Interviewer: What is the target, and where does the binder sit?

Designer: It is a TraB/GumN family protein from Bacteroidota, possibly just one domain. The site is largely helical, with hydrophobic side chains bordered by acidic and other polar ones. All structures and outcomes here are computed rather than measured, each effect reflecting how a prediction rates the interface.

Interviewer: The target sequence is: MRNRFALLLFLLGTLAYGQSKNKILVIGTFHFHLVQSQFGIDFDINSKDNQQEISHIIDQIIDYKPTKIFVEWEYSKQQELDELYTMYLKDKTFTSIKKKYGENETMYFESEVQQIGFKLAERLKQDKLYAFDYFLEEPNDLIMQAIEKANQGDLMNEIQHDFGEYAQLLLSKFQQEKSIKELLLFFNNKELEDRLNTGYISLFNRIGSKEDFSGAYFVSERNKRNLYMYSLIQKQLNKEDERIVVIVGGQHSAGFRDFIRDDKNVERIELEEILN

The starting minibinder, 68 residues long, is: MTEEERQRRLRARFILIKLAAMDYASEKAAKAFAEKLKTVDEENVTEDDVEELKGILDQGQKDQREGR

Predicted complex (target, then binder):
């Protein structure tokens, strides 16, 4: 132990540098309120089993002690998010929200924003959650026209195969796995996120003839939205924010990996380090 | 344009629309899309199938843009 003093001085320097970084836990989600509609799977976030799992997940995130919670809500609607959170805080239920918006507007009370975000913020006694979504419309018509005009049937078959396999992996997992914890760990798996990122740059980027950059434009707009969302998070961080949580759809979580890797001021915390 | 080429173009649009729908439109739009998709014969996709699915996708994105 005493022969480690030179190593300790080196490690102290390294630790001091590392402790100056914001630690970011990104939780890629599958939008709890959309699962049944999107995948045709019987999924009820309000079930007793699911609520018990949500409570357990929140307990583990509390132990991480985040100082700020960022949620996928349109950044220009921060006031709306604040109002919703205030309504939840009155009785720790969604009764007032359901009365205001109606039971069919499940994005206001069944999404991960409320089911994890609001509940976590309340348990941590935080005054607010932080909106960071940046809406950017996808130019789907542009790429549809470009791939057709270029007669890229082989490329289209590759896209269908790669993204079809990805979709089948998701569907198979929802059919096999009932645990929200295990589903979240699956969605936050680095290899799965890398697979999604690879598909965009490897395939969509090739859409269009030689001088038609429609595919690259489509990929750039996806990256632009993710980058603007990340910028909104960065601008709301203080040096004192040692640990934060970002709750966001899985495709955005995947997009953030490269940004966080290259950001000298932050360090990514993997969900598997937090959840057991 | 040959019938084979027309069918290839129609299938390409169908595939791209399905991929775009994975980007989580509103709950209402996602449900409507899934229900319509069940009625589509994927080996014999029609122009009406594609236009209806495209309409559902566009309405979902418009709703998200306008906050409706």
């Amino acid at each position: 132990m005493r022969n480690r003093f030179a190593l300790l001085l080196f490690l102290l320097g390294t630790l001091a540098y590392g402790q100056s970084k914001n630690k970011i836990l990104v939780i890629g989600t599958f939008h709890f309120h959309l699962v049944q509609s999107q995948f045709g799977i019987d999924f009820d976030i309000n079930s007793k089993d699911n609520q018990q799992e949500i409570s357990h997940i929140i307990d583990q995130i509390i132990d991480y002690k985040p100082t700020k919670i960022f949620v996928e809500w349109e950044y220009s609607k921060q006031q709306e998010l604040d109002e919703l959170y205030t309504m939840y805080l009155k009785d720790k239920t969604f009764t007032s929200i359901k009365k205001k918006y109606g039971e069919n507007e499940t994005m206001y009370f069944e999404s991960e924003v409320q089911q994890i975000g609001f509940k976590l913020a309340e348990r941590l006694k935080q005054d607010k959650l932080y909106a960071f979504d940046y809406f950017l419309e996808e130019p789907n018509d542009l790429i549809m026209q470009a791939i057709e005009k270029a007669n890229q049937g082989d490329l289209m078959n590759e896209i269908q195969h790669d993204f079809g396999e990805y979709a089948q992996l998701l569907l198979s997992k929802f059919q096999q796995e009932k645990s929200i914890k295990e589903l979240l760990l699956f969605f936050n798996n680095k290899e799965l996120e890398d697979r999604l990122n690879t598909g965009y740059i490897s395939l969509f980027n090739r859409i269009g003839s030689k001088e038609d950059f429609s595919g690259a434009y489509f990929v750039s707009e996806r990256n632009k939205r993710n980058l603007y969302m990340y910028s909104l998070i960065q601008k709301q961080l203080n040096k004192e924010d040692e640990r934060i949580v970002v709750i966001v759809g899985g495709q955005h979580s995947a997009g953030f990996r490269d940004f966080i890797r290259d950001d000298k001021n932050v360090e990514r915390i993997e969900l598997e380090e937090i959840l057991n | 344009m040959t019938e084979e080429e027309r069918q290839r173009r129609l299938r390409a649009r169908f595939i791209l629309i399905k991929l775009a729908a994975m980007d989580y439109a509103s709950e209402k739009a996602a449900k409507a899309f899934a229900e319509k998709l069940k009625t589509v014969d994927e080996e014999n996709v029609t122009e009406d199938d594609v236009e209806e699915l495209k309409g559902i996708l566009d309405q979902g994105q418009k709703d998200q843009r306008e906050g409706r």

How do they meet?

Designer: The binder's first helix lies against target Ile143, Met144, Met156 and Phe163. Its second reaches target Leu34 and Thr106, and its third forms salt bridges with target Glu137 and Asp141. Each round is compared with the template, the best design so far.

Interviewer: What does Tyr24Asn do, in the loop after the binder's first helix?

Designer: It outperforms the start in silico and becomes the template. Tyrosine only grazes target Leu34 and Gln38, and asparagine only Gln38, so local contacts explain little. The binder shifts, however: its Gln7, Leu10 and Arg11 take over from Arg9 and Ala12 against target Glu148 and Met156.

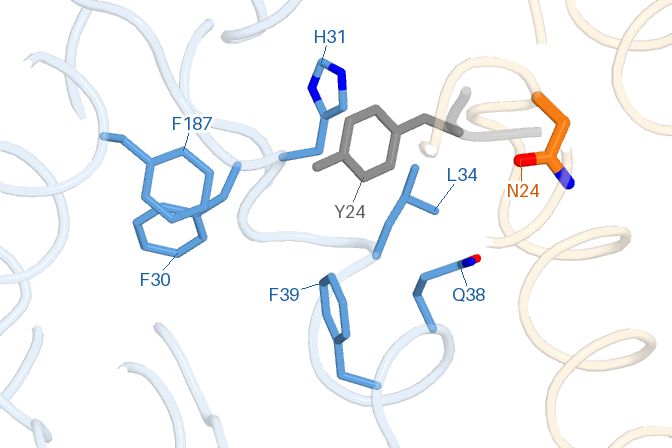
Tyr24Asn near target Leu34 and Gln38, with the old side chain gray, the new one orange and target residues blue. Here and below, any dashes link polar atoms that lie close in one sampled model; the text goes by what most predictions agree on, which may be fewer bonds.

Interviewer: And Arg68Val, at the binder's tail?

Designer: It is predicted to be harmful. Arginine brushes target Met107, whereas valine rests against Trp73 and Glu74. That added packing doesn't explain the decline.

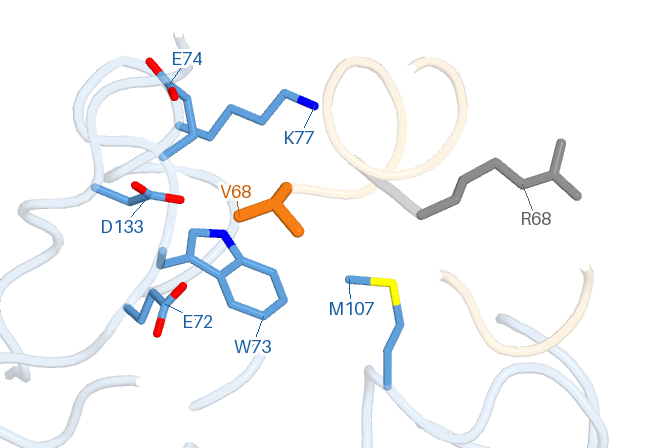
Arg68Val near target Trp73, Glu74 and Met107, with the old binder overlaid on the new pose.

Interviewer: What about Phe14Leu + Gln61Tyr, in the first and third helices?

Designer: The pair underperforms in silico. Phe14 nestles among target Ile143, Met144, Met156, Phe204 and Phe218, while leucine holds no lasting contact and the binder moves. Tyr61 trades a hydrogen bond to the backbone of target Glu138 for bonds to Glu138 and Asn140. Neither substitution can be blamed alone.

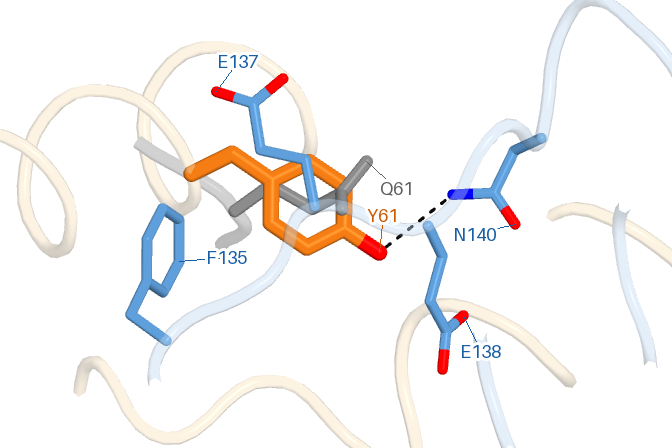
Gln61Tyr with target Phe135, Glu137, Glu138 and Asn140.

Interviewer: And Phe14Leu + Phe33Thr?

Designer: This also underperforms the template in silico. Leucine stays in the hydrophobic patch but misses target Asn140 and Phe218, and Thr33, in the second helix, loses phenylalanine's contact with target Gln38. Both rounds suggest that the larger ring suits position 14, though neither isolates it.

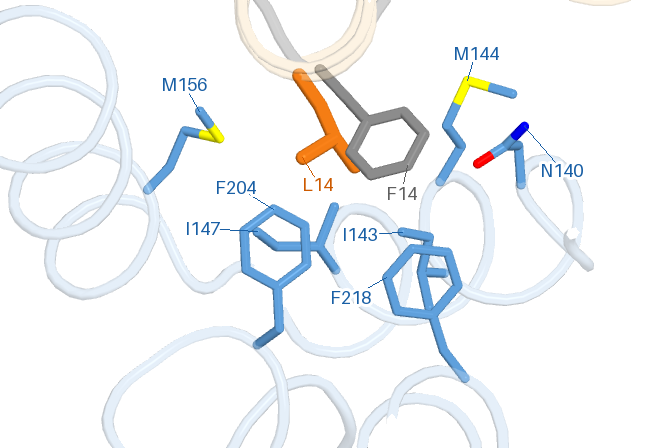
Phe14Leu among target Ile143, Met144, Met156, Phe204 and Phe218.

Interviewer: How does Ile17Val fare, in the first helix?

Designer: It is predicted to be helpful and is carried forward. Valine touches the same target residues as isoleucine: Ile159, Gln160 and Phe163. The smaller side chain may fit more easily, but binder Phe14 loses some packing, so the cause is unclear.

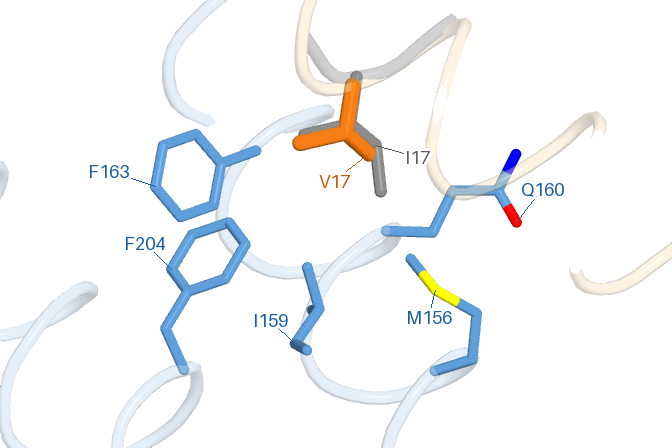
Ile17Val beside target Ile159, Gln160 and Phe163.

Interviewer: What happens with Lys18Asp + Glu27Ser, in the first and second helices?

Designer: It underperforms badly in silico, and the binder can't be placed reliably. In the template, Lys18 forms a salt bridge with target Glu138, and Glu27 hydrogen-bonds to target Thr106. Aspartate plausibly repels Glu138, although the serine may contribute too.

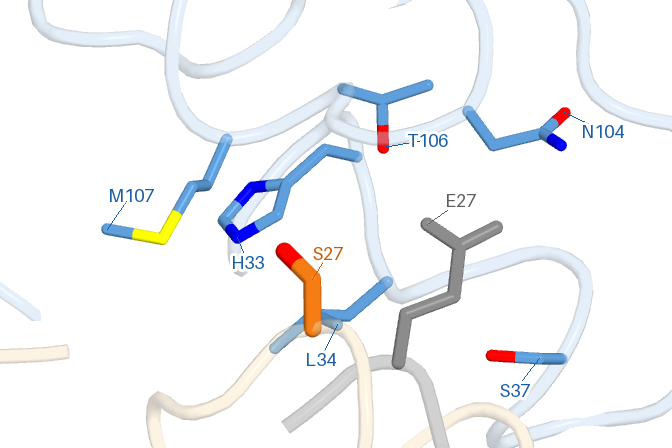
Glu27Ser near target Leu34, Ser37 and Thr106.

Interviewer: And Arg13Lys + Ala21Ser, both in the first helix?

Designer: Together they outperform the template in silico, so both stay. Lysine keeps arginine's packing against target Met156 and Gln160 and its hydrogen bond to Asn157, dropping the bond to Gln160. Serine skims target Gln38, where alanine has no stable partner. Binder Phe14 also regains target Met156, but the credit can't be divided.

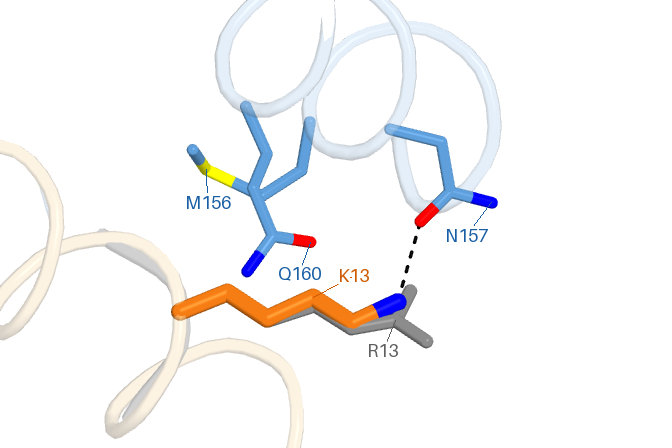
Arg13Lys with target Met156, Asn157 and Gln160.

Interviewer: What does Glu27Gly do?

Designer: The substitution is predicted to be harmful. Glutamate here only lightly touches target Leu34 and Thr106, and glycine only Leu34. Glycine may loosen the second helix, and a salt bridge from binder Arg68 to target Glu105 also disappears.

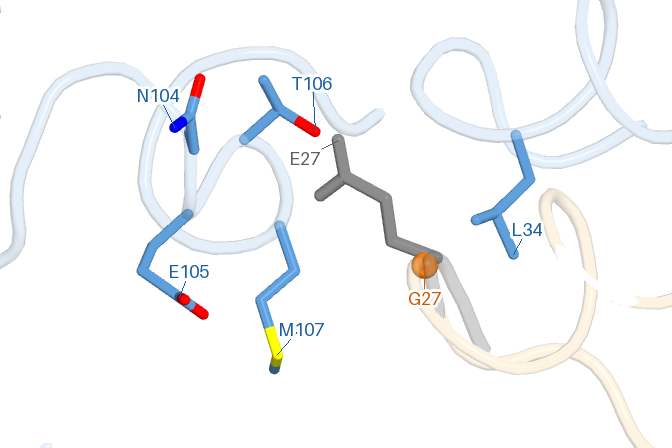
Glu27Gly near target Leu34, Glu105 and Thr106.

Interviewer: And Glu27Gly + Arg65Asp?

Designer: That is predicted to be very harmful, leaving no dependable binding arrangement. Arg65, in the third helix, lies against target Phe135 and pairs with Glu137. Since glycine alone costs less, putting an acid opposite Glu137 probably adds to the damage.

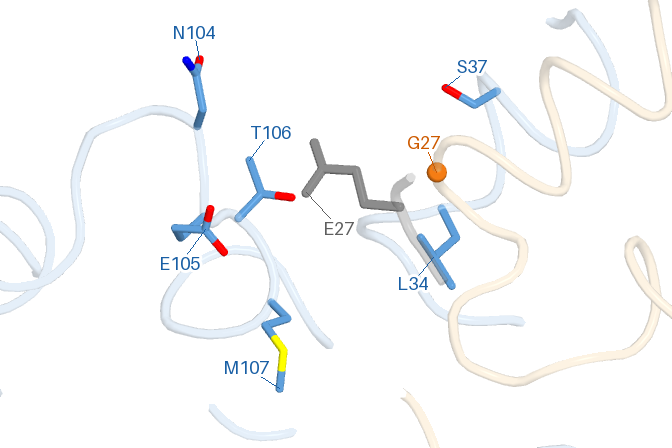
Glu27Gly near target Leu34 and Thr106, with the variant overlaid on the earlier pose.

Interviewer: How about Ser21His + Met22Tyr, where the first helix ends?

Designer: In silico, it underperforms. Histidine turns serine's faint contact with target Gln38 into hydrogen bonds. Tyrosine keeps methionine's contact with target Phe39 but exchanges His31 and Gln38 for Ala167. The binder shifts, pulling its Gln7, Leu10 and Arg11 off target Glu148 and Met156, which may outweigh the new bonds.

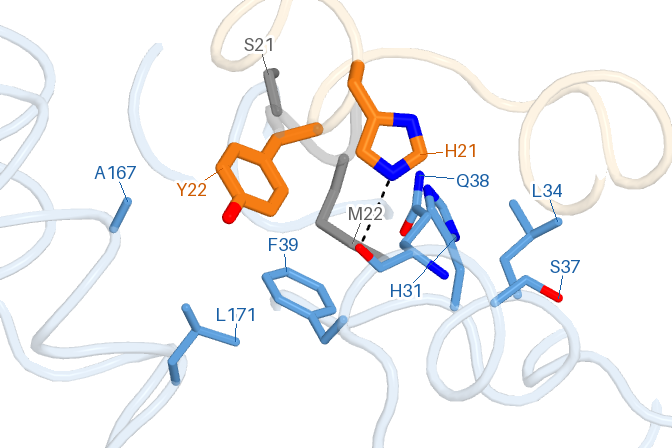
Ser21His + Met22Tyr with target His31, Gln38, Phe39 and Ala167.

Interviewer: What about Asn24Thr?

Designer: It is predicted to be harmless, with no gain, so asparagine stays. Threonine gives up a hydrogen bond to target Glu138 and finds no steady replacement. The earlier benefit here may therefore owe more to removing tyrosine than to adding asparagine.

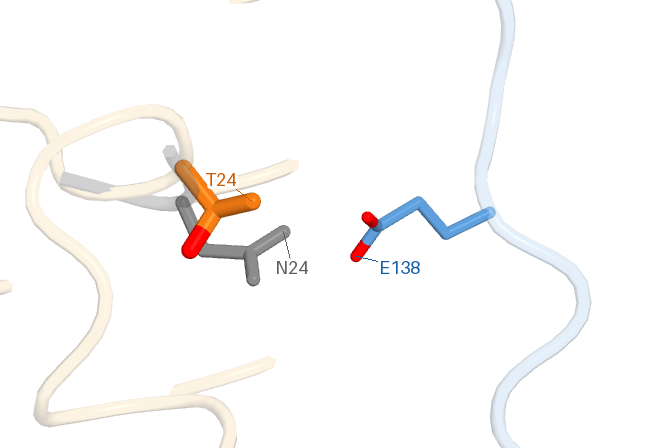
Asn24Thr with target Glu138.

Interviewer: And Lys18Arg?

Designer: Arginine outperforms lysine in silico and joins the template. It preserves the salt bridge to target Glu138 and the contact with Phe218, while adding a hydrogen bond to Tyr200 and packing against Tyr200 and Phe204. Its broad, flat, charged tip seems suited to a spot that is both acidic and aromatic.

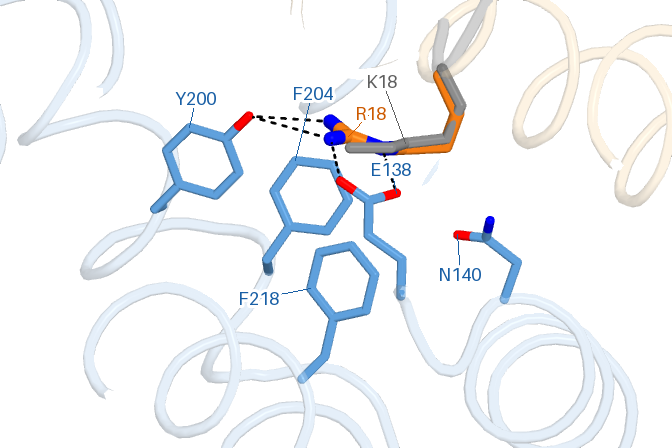
Lys18Arg among target Glu138, Tyr200, Phe204 and Phe218.

Interviewer: What does Asp48Glu do, in the third helix?

Designer: It is predicted to be neutral and isn't kept. Neither side chain engages the target consistently.

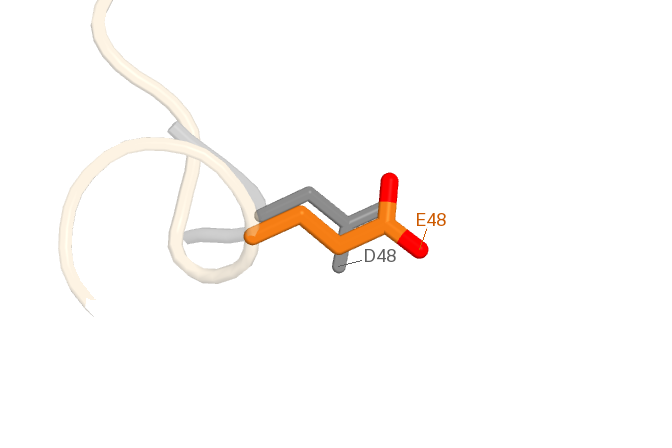
Asp48Glu, with no target residue near enough to draw.

Interviewer: And Glu42Ser, in the loop before that helix?

Designer: This is predicted to be harmless, and the template stands. Serine loses glutamate's hydrogen bond to target Gln160, which suggests that bond is dispensable.

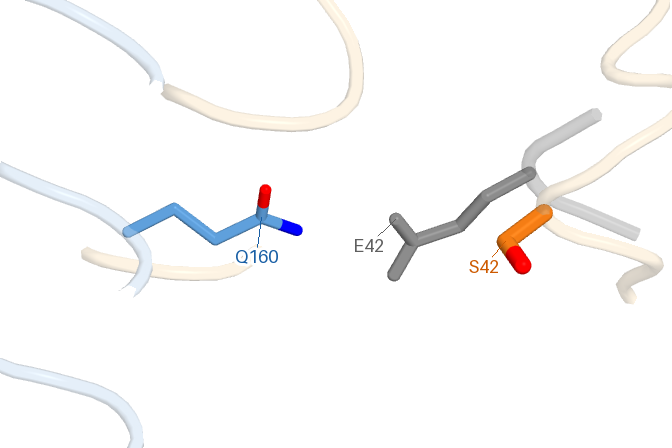
Glu42Ser with target Gln160.

Interviewer: How does Ala20Gly + Ala25Pro fare?

Designer: The pair is predicted to be helpful, and both carry forward. Glycine, late in the first helix, loses a backbone hydrogen bond to target Gln38. Proline, in the following loop, settles against target Leu34 and Gln38, which alanine only grazes, and binder Asp23 gains a hydrogen bond to target His31. Flexible glycine and rigid proline may together reshape the turn.

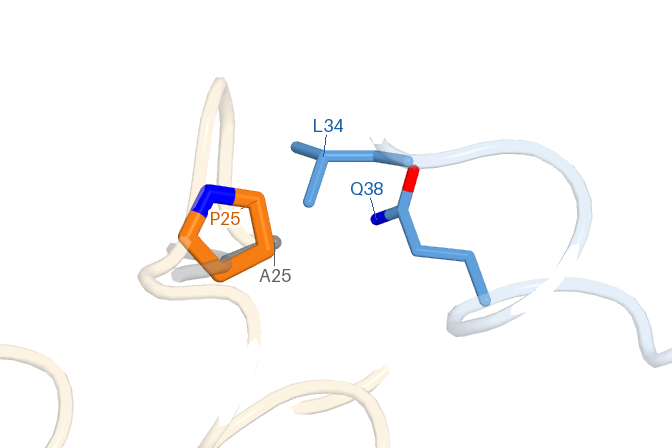
Ala25Pro beside target Leu34 and Gln38.

Interviewer: What about Leu10Trp + Arg18Trp, in the first helix?

Designer: It underperforms by a wide margin in silico, with no trustworthy placement. In the template, Leu10 lies against target Glu148 and Met156, and Arg18 bonds to target Glu138 and Asn140. The tryptophans remove a positive charge and may be too bulky, but their effects can't be separated.

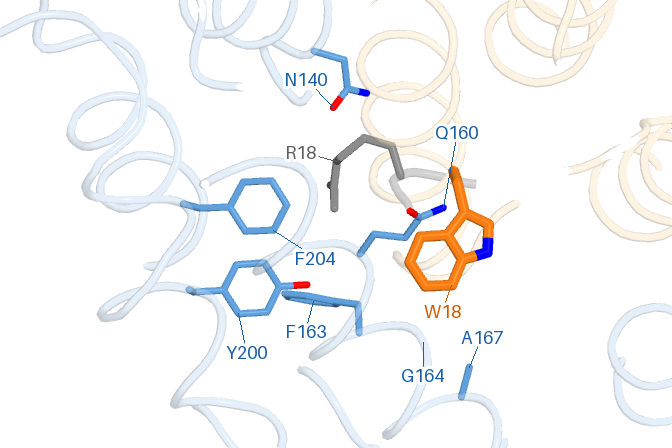
Arg18Trp near target Asn140, Phe163, Tyr200 and Phe204, with the variant overlaid on the earlier pose.

Interviewer: And Arg11Val, in the same helix?

Designer: It is predicted to be severely harmful. Arginine lies along target Met144 and forms a salt bridge with Glu148. Valine instead meets target Gln160 as the binder shifts, and binder Gln7 and Leu10 lose their contacts. Arg11 probably helps hold this helix in position.

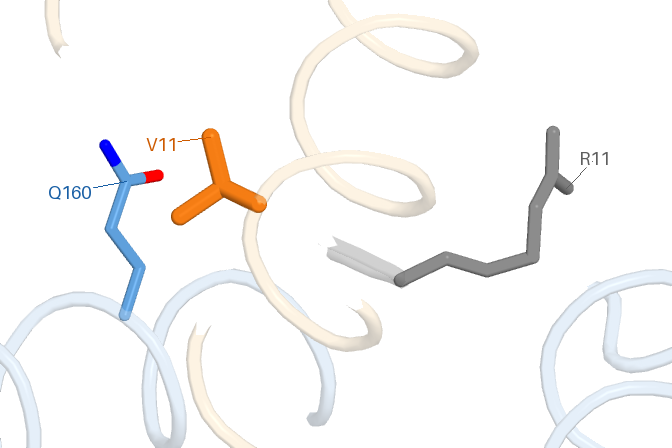
Arg11Val near target Gln160, with the old binder overlaid on the new pose.

Interviewer: Which design is best overall?

Designer: The one carrying Arg13Lys + Ile17Val + Lys18Arg + Ala20Gly + Ala21Ser + Tyr24Asn + Ala25Pro. It far outperforms the start in silico, with a confidently predicted interface.

Its sequence is: MTEEERQRRLRAKFILVRLGSMDNPSEKAAKAFAEKLKTVDEENVTEDDVEELKGILDQGQKDQREGR

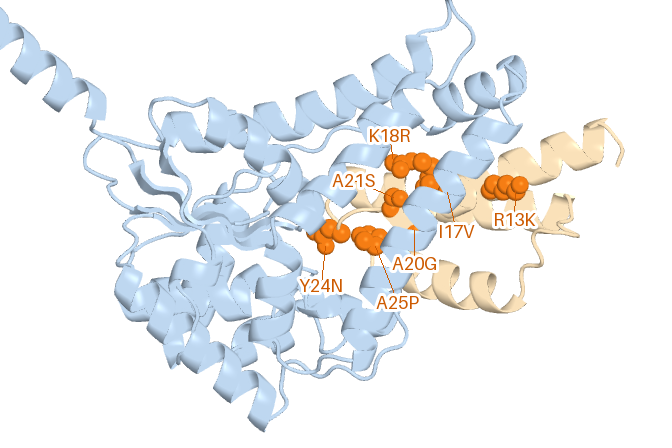
The final complex, with the target pale blue, the binder pale orange and side chains that differ from the start as orange spheres.

Interviewer: What does this target want from a binder?

Designer: The predictions favor a first helix that covers the hydrophobic patch around target Met144, Met156 and Phe163, using Leu10, a compact Val17 and probably an aromatic ring at 14. Around it, they favor positive side chains facing the target's acids: binder Arg11 with Glu148, Arg18 with Glu138 and Arg65 with Glu137. They also prefer Lys13 with Ser21, Gly20 with Pro25, and a small polar residue over tyrosine at 24. Binder positions 42 and 48 tolerate the substitutions tried.

They disfavor valine at 11 or 68 and glycine at 27. On the evidence of paired substitutions only, they also argue against acids at 18 or 65, tryptophans at 10 and 18, and larger rings at 21 and 22.